# Reshaping a minibinder against Peptidase M19

The target is Peptidase M19 from Pseudomonadota, possibly a single domain of it: MTHYRVNELGDIQTEAPVHGGLTDFGADVVRRCNSLGIVVDVAHGTYDLVKRAASVTTKPLVLSHTALATHPGARSRLITADHARAVAQTGGVIGVWPSSGTFRDLDGMAHGFKRMVDVVGIEHVGLGTDMYGFISPPVFRDYDQLPALGAALLSAGFSRKETDLLLGGNYRRVFEASMA

The starting minibinder is: GLVNAPWFVSVPLYANGKPVMTLTIPLFPTKITYDKKKQILTLEAKKKKVVIDAKKRTVKVTGKKGETLEVSY

Predicted structure:
């Protein structure tokens, strides 16, 4: 039975690093989650946190909401290609977020998906949301935009099968693997 | 009816109001009970049990082999 604090688990992107990433205690938490069928979401972790989490996990990780950084001065919550690959190597999924500060419109967001898929492959990308709260009905509550996003993904060159993976199928795979 | 449907219990782990890590607990509950007096929600599924205690502000997950994880929110 454990209670957790930021300085006990590892470093986050919005704070100065003091642990060199994931702590030994944080690694123990990841292992316990793997045994309990709990999905570990590392969306706020530094690259070094994610790298160590990827090395210890026996189940896929999730990085639930971000986008690829396109230049060195990009926002601290964005990630590099290597950061994305660390998640993908676990069988995990990176969520491309619907941030108007990151993407101008749905076409821009669809190209954000395309850039992430070019880095990690079609099986490792999903729709990013800030999944918060204690009890959540099925994910992706913004149903009003899902058909339009689907159309934008098709227009950007994704097949119907790929679009289905991006909009839910890849997350379903991760959740099923974790509950196994 | 909310039983036999997918649930996702997401517990952000905070320090001083800043998220560090989020734990997402997928389950298909076969039994859901709420004790209004104690403010305890219990979600029972085939392989795990999740107890959310609103007074203590804790989530406890118990696996089929008796393994546990308890977190504060």
């Amino acid at each position: 039975m454990t209670h957790y604090r930021v300085n006990e688990l590892g470093d986050i992107q919005t704070e100065a690093p003091v642990h060199g990433g994931l702590t030994d205690f944080g690694a123990d938490v990841v292992r316990r989650c793997n045994s309990l069928g709990i999905v570990v979401d590392v969306a706020h972790g530094t690259y070094d946190l994610v790298k160590r989490a990827a090395s210890v996990t026996t189940k896929p990780l999730v990085l639930s909401h971000t986008a690829l950084a396109t230049h060195p001065g990009a926002r601290s919550r964005l990630i590099t290609a290597d950061h994305a690959r660390a998640v993908a190597q676990t069988g995990g999924v990176i969520g491309v977020w619907p941030s108007s500060g990151t993407f101008r419109d749905l076409d821009g967001m669809a190209h954000g998906f395309k850039r992430m898929v070019d880095v990690v492959g079609i099986e490792h990308v999903g729709l990013g949301t800030d999944m918060y709260g204690f009890i959540s009905p099925p994910v992706f509550r913004d149903y009003d935009q899902l058909p339009a996003l689907g159309a934008a993904l098709l227009s950007a060159g994704f097949s119907r099968k790929e679009t289905d993976l991006l909009l839910g199928g890849n997350y379903r795979r991760v959740f099923e693997a974790s509950m196994a | 009816g909310l039983v036999n449907a997918p649930w996702f219990v997401s517990v952000p782990l905070y320090a001083n109001g800043k998220p560090v890590m989020t734990l997402t607990i997928p389950l298909f509950p076969t039994k859901i009970t709420y004790d209004k007096k104690k403010q305890i929600l219990t979600l029972e599924a085939k392989k795990k049990k999740v107890v959310i205690d609103a007074k203590k502000r804790t989530v406890k997950v118990t696996g089929k082999k008796g393994e546990t994880l308890e977190v504060s929110y």

All structures and binding outcomes here are computed predictions, and none is a measurement.

## The binder's second strand and the interface edges

The first variant is P19S+V20Y+M21K. In the binder's second strand, P19 rests against target H44, V20 sits among target V6, L9 and I12, and M21 meets target V40. With these substitutions, the binder is predicted to grip the target far worse than the starting design.

The model cannot place this variant reliably, so its contacts are unknown. Tyrosine may crowd the space that valine fills, and lysine may bring a charge into greasy surroundings, but the three effects cannot be separated. The starting design remains the running best.

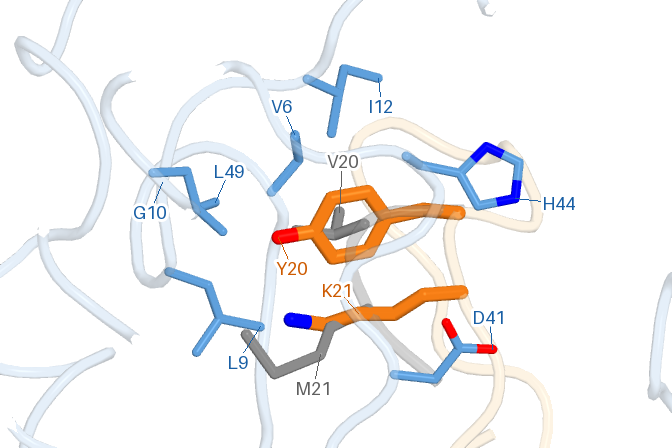
V20Y and M21K laid onto the earlier pose near target V6, L9, I12 and D41, with old side chains gray, new ones orange and target residues blue. In every panel, a dashed line is a polar contact in that particular model; the discussion ignores those that don't recur across predictions.

K47L changes a binder loop lysine that just grazes target M179 and A180. Per the model, binding moves neither up nor down relative to the running best. Leucine only brushes target M179, probably too lightly for a hydrophobic side chain to pay off, and it is not kept.

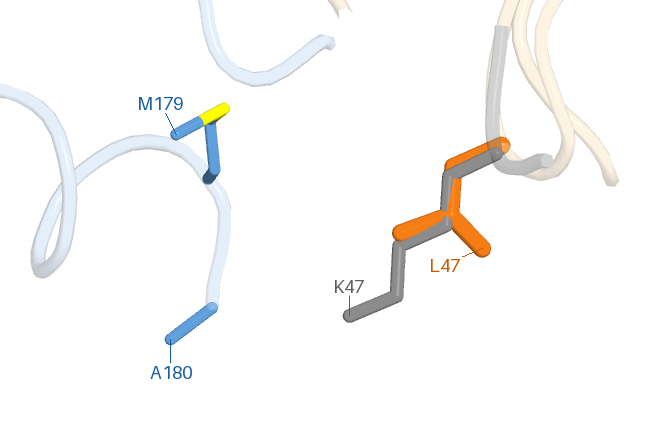
K47L beside target M179 and A180.

Back on the second strand, T24P replaces a threonine whose backbone hydrogen-bonds to that of target V39. As a result, much of the predicted affinity is lost, and no dependable bound structure emerges. Proline has no backbone NH and fits poorly into a regular strand, so it likely disrupts the pairing with the target. T24 stays.

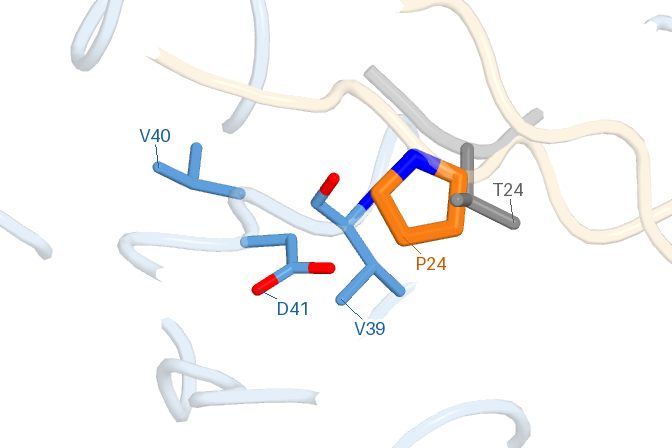
T24P alongside target V39, V40 and D41.

## Around the target's N-terminal stretch

S72T alters a serine on the binder's seventh strand that lightly touches target H3. With S72T, the modelled grip is about the same. Threonine finds no consistent partner on the target, suggesting that this position contributes little, and the running best is unchanged.

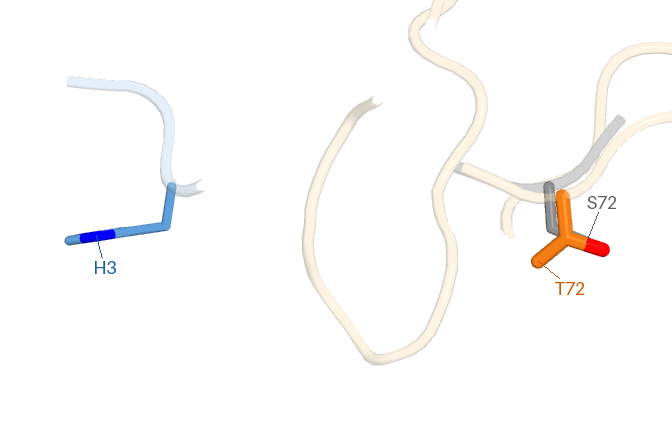
S72T near target H3.

L13R+F28H+V71F replaces three hydrophobic binder residues, which lie against target L9, M179 and Y4, respectively. Predicted binding moves downward from the running best.

R13 keeps the contact with target L9 and hydrogen-bonds to target Y4, and H28 still meets target M179, but F71 has no lasting hold on the target. Although some contacts appear elsewhere, binder K18 loses its salt bridge to target E15, and binder L69 leaves target Y4. Disturbed packing around that tyrosine may be the cost, but no substitution is tested alone. All three are dropped.

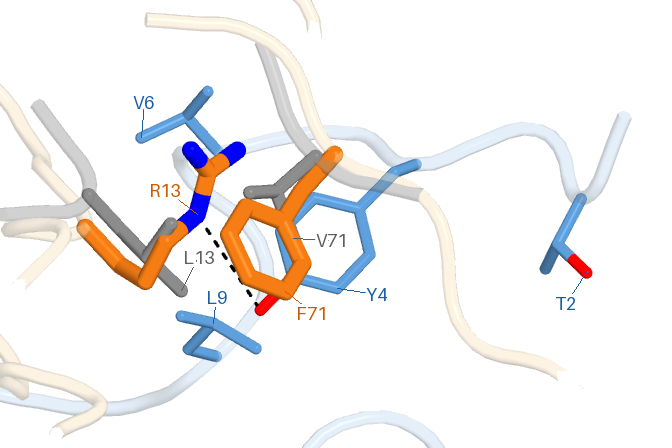
L13R and V71F with target T2, Y4, V6 and L9.

E70T changes a binder residue that pairs, backbone to backbone, with target T2. Computed affinity is neither gained nor lost. T70 no longer engages the target steadily and binder L69 slips off target Y4, while binder I52 picks up target F134. The pairing at this edge appears dispensable, or its loss is offset. E70 is retained.

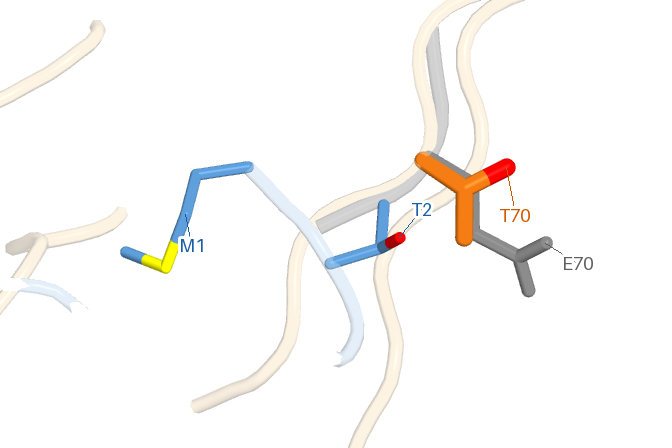
E70T next to target M1 and T2.

In K18G+L69M, the binder's old lysine lies against target I12 and forms the salt bridge with E15, while its old leucine touches target Y4, R32 and L36. This variant is expected to grip about as well as the running best.

G18 only skims target I12 and H44, and M69 settles against target R32, C33 and L36. Either the salt bridge is worth little, as is common for exposed ones, or the methionine compensates for it. Neither substitution is carried forward.

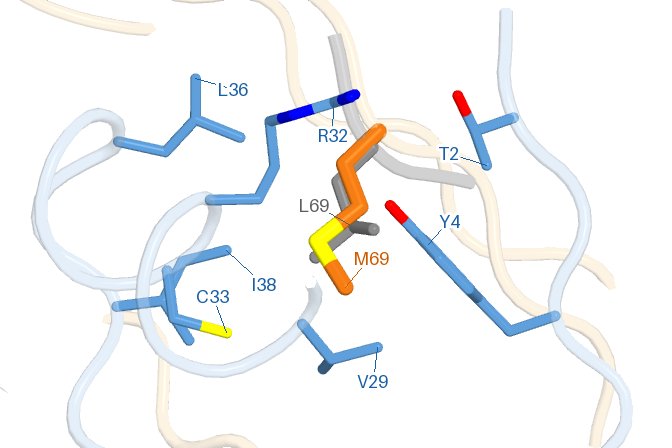
L69M among target Y4, R32, C33 and L36.

## Along the target strand from I38 to D41

M21F+T22H+K47E revisits the second strand and the loop lysine. Binder M21 touches target V40, T22 pairs with the backbone of target D41, and K47 grazes target M179 and A180. Per the model, binding moves downward, and the running best stands.

Yet F21 reaches a broad hydrophobic patch, including target L22, V40, V42 and L49. H22 keeps the backbone pairing and adds a hydrogen bond to target Y132, while E47 stays peripheral. These contacts do not explain the decline, a reminder that touching more of the target need not mean fitting it better.

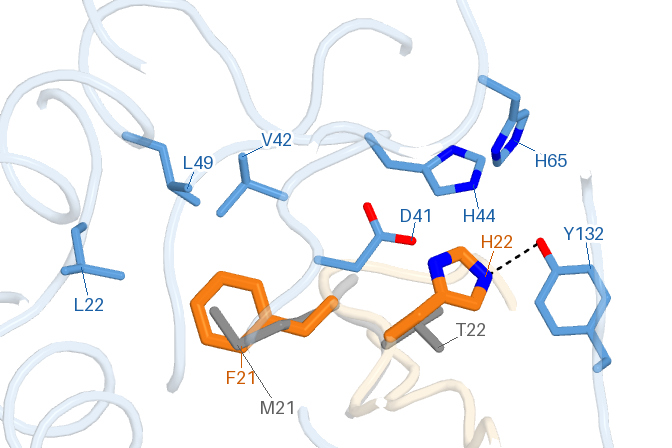
M21F and T22H with target L22, D41, V42, L49 and Y132.

S10N+T24I+T68S changes three binder residues that hydrogen-bond through their backbones: S10 to target G133 and F134, T24 to target V39, and T68 to target R32. As a result, predicted affinity is gained, and this variant becomes the running best.

I24 preserves the strand pairing and adds packing against target V39, D41 and F175. N10 keeps the bond to target F134 and meets M131, while S68 bonds as threonine did. Isoleucine is a plausible contributor, since it shares threonine's strand-friendly branching and offers more hydrophobic surface, but the credit belongs to the three together.

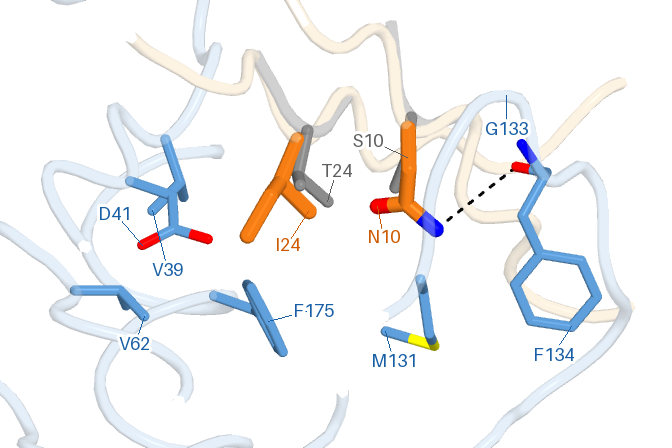
S10N and T24I with target V39, D41, M131, F134 and F175.

On that new background comes Y14H+A15G+I25K. Binder Y14 and A15 make only glancing contact with target V6 and N7, while I25 rests on target I38. With these substitutions, the predicted grip is far worse, and none is kept.

H14 and G15 remain marginal. K25 still touches target I38 and hydrogen-bonds to the backbone of target L36, but neighboring binder I24 loses its packing against target V39 and D41. A charge in this hydrophobic stretch is a likely problem, and glycine may also loosen the binder's first strand.

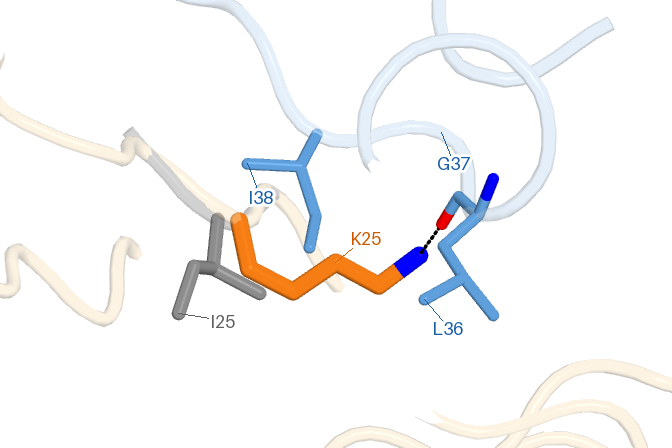
I25K beside target L36, G37 and I38.

## The target's V6 loop and R32 helix

Y14H+A15I changes only the two binder residues that skim target V6 and N7. Modelled binding moves neither up nor down, so the running best stays. H14 remains at the fringe, and I15 makes fuller contact with target N7 to no evident benefit. Because Y14H is tolerated here, the previous loss more likely comes from I25K, A15G or both.

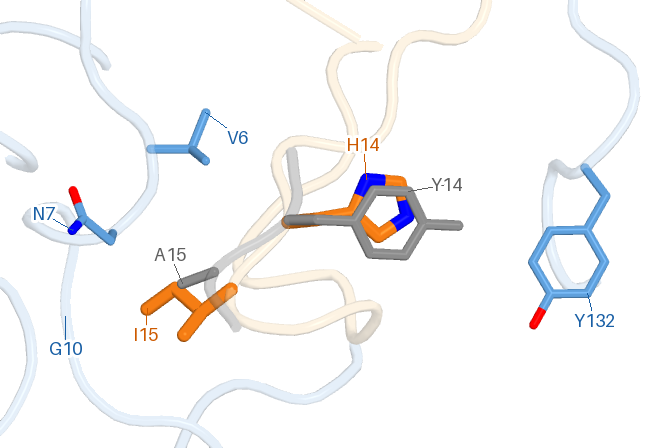
Y14H and A15I near target V6, N7, G10 and Y132.

L69F enlarges a binder leucine that, in the running best, touches target Y4 and R32. As a result of L69F, computed affinity is lost. Phenylalanine keeps those partners and adds target C33, L36 and I38, but binder L23 loses its own contact with I38. The rigid ring may crowd a space that accommodates leucine or the flexible methionine tried earlier. L69 stays.

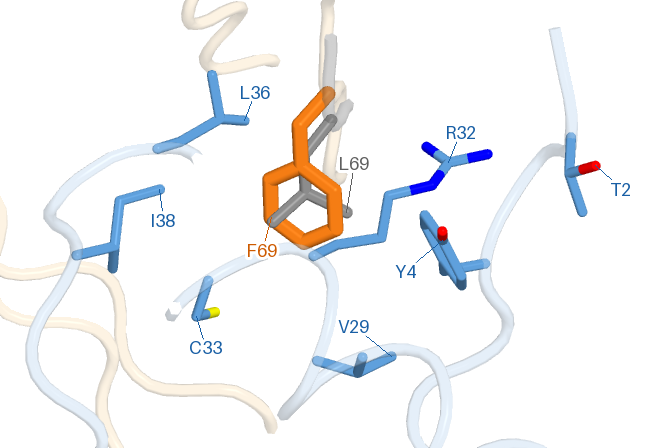
L69F among target Y4, R32, C33, L36 and I38.

P6K+L69Q changes the same leucine, along with a binder loop proline that lies against target P138. This binder is predicted to grip far worse, and the model finds no trustworthy placement for it. Polar glutamine may suit the leucine's largely hydrophobic site poorly, or losing proline may slacken the loop. The pair is discarded without showing which matters more.

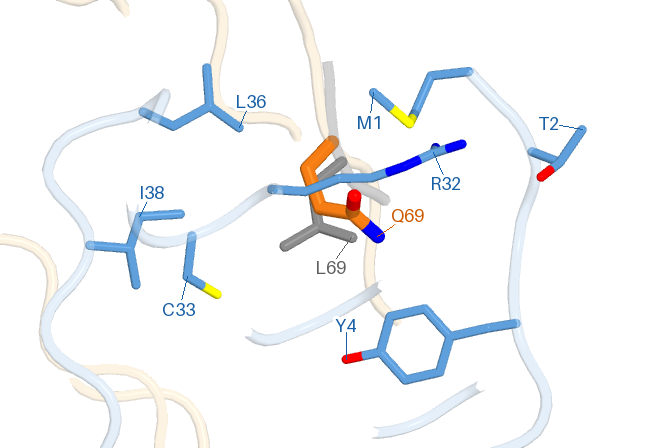
L69Q with target Y4, R32, C33 and L36.

A15D puts an acid where the binder's alanine lightly contacts target V6 and N7. Per the model, binding moves upward, and A15D joins the running best.

D15 now lies against target E8. Both are normally negatively charged, so this contact does not account for the gain. The substitution is isolated here, but the reason it helps remains open.

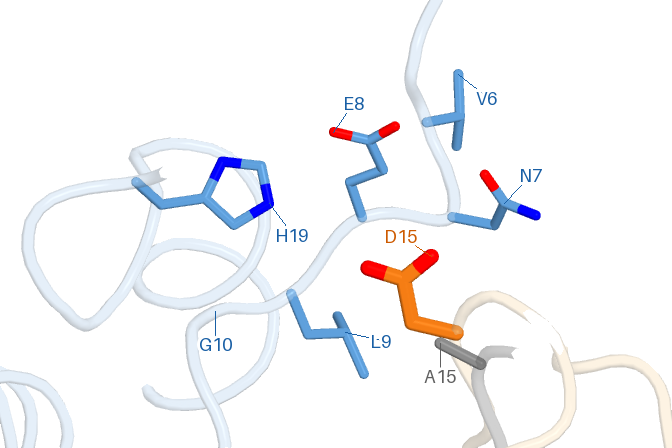
A15D near target V6, N7, E8 and L9.

## The central strand and the target's C-terminal helix

In I24A+K48R+S68T, the binder's old isoleucine pairs with target V39 and nestles against V39, D41 and M131. Binder K48 hydrogen-bonds to the backbone of target G37, and the backbone of binder S68 bonds to target R32. With these changes, a great deal of predicted affinity is lost, and the variant is set aside.

Its bound position is too uncertain to read contacts from. S68T merely restores the starting residue, which points toward the side-chain surface and strand preference lost in I24A, although K48R cannot be excluded.

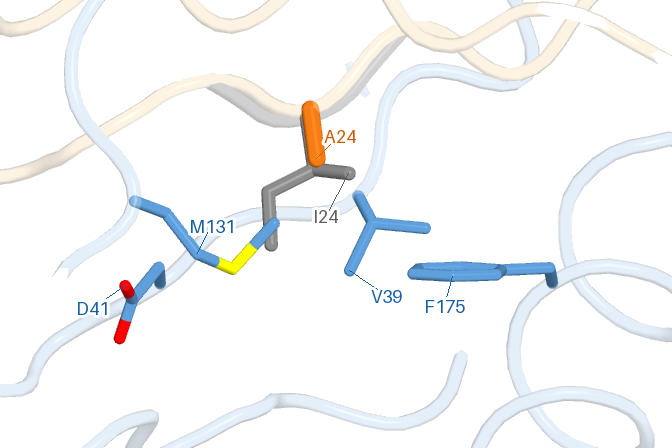
I24A with target V39, D41, M131 and F175.

L2W+A5E alters the binder's N-terminal loop, where L2 has no regular partner and A5 touches target P138. With L2W+A5E, the binder is expected to grip the target better, and it becomes the running best.

W2 lies against R172, F175 and E176 on the target's C-terminal helix, while E5 only brushes target R172. Elsewhere, binder K47 gains a hydrogen bond to the backbone of target M179, and binder V71 meets target Y4. The broad tryptophan ring plausibly anchors a loose end, and glutamate may add some attraction to the arginine, though neither is tested alone.

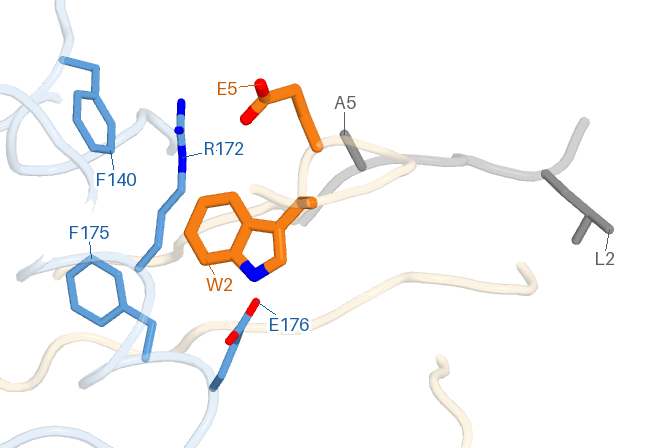
L2W and A5E near target R172, F175 and E176, with the old binder laid onto the new pose.

## The interface as a whole

The overall best design carries L2W+A5E+S10N+A15D+T24I+T68S. It is predicted to bind far better than the start, and the model is confident in its interface.

Its sequence is: GWVNEPWFVNVPLYDNGKPVMTLIIPLFPTKITYDKKKQILTLEAKKKKVVIDAKKRTVKVTGKKGESLEVSY

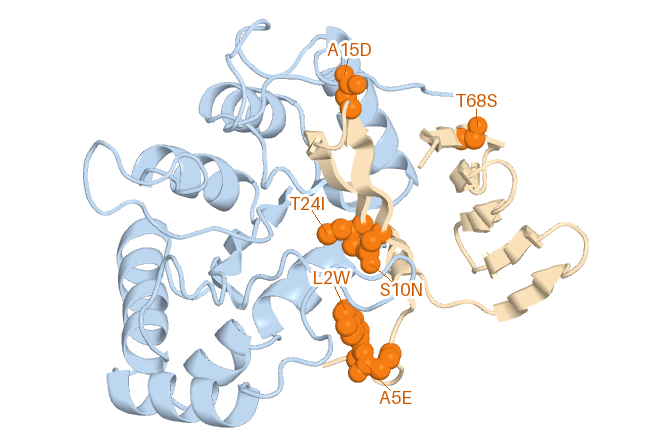
The whole final complex, with the target pale blue, the binder pale orange and side chains that differ from the start as orange spheres.

The predictions favor a binder that pairs its backbone with the target's and surrounds that pairing with well-fitted hydrophobic side chains. Binder T22 and I24 pair with target D41 and V39, while binder F8 and N10 pair with target S136 and F134. At binder position 24, the best design uses branched, hydrophobic isoleucine. Proline there is very costly, as is a combination containing alanine.

Nearby, the model favors moderately sized nonpolar residues: V20 against target V6, L9 and I12, M21 against target V40, and L23 and I25 against target I38. Combinations that put lysine or aromatic rings into this strand all fare worse. Binder position 69, beside target R32, suits leucine and appears to accept methionine. Phenylalanine is disfavored there, and glutamine is suspect.

Toward the edges, the predictions favor aspartate at binder position 15, and tryptophan at 2 together with glutamate at 5, facing the target's C-terminal helix. The single substitutions at binder positions 47, 70 and 72 make little difference. What the predictions suggest avoiding is a broken central strand pairing, charge among the hydrophobic contacts, and extra bulk where a side chain already fits.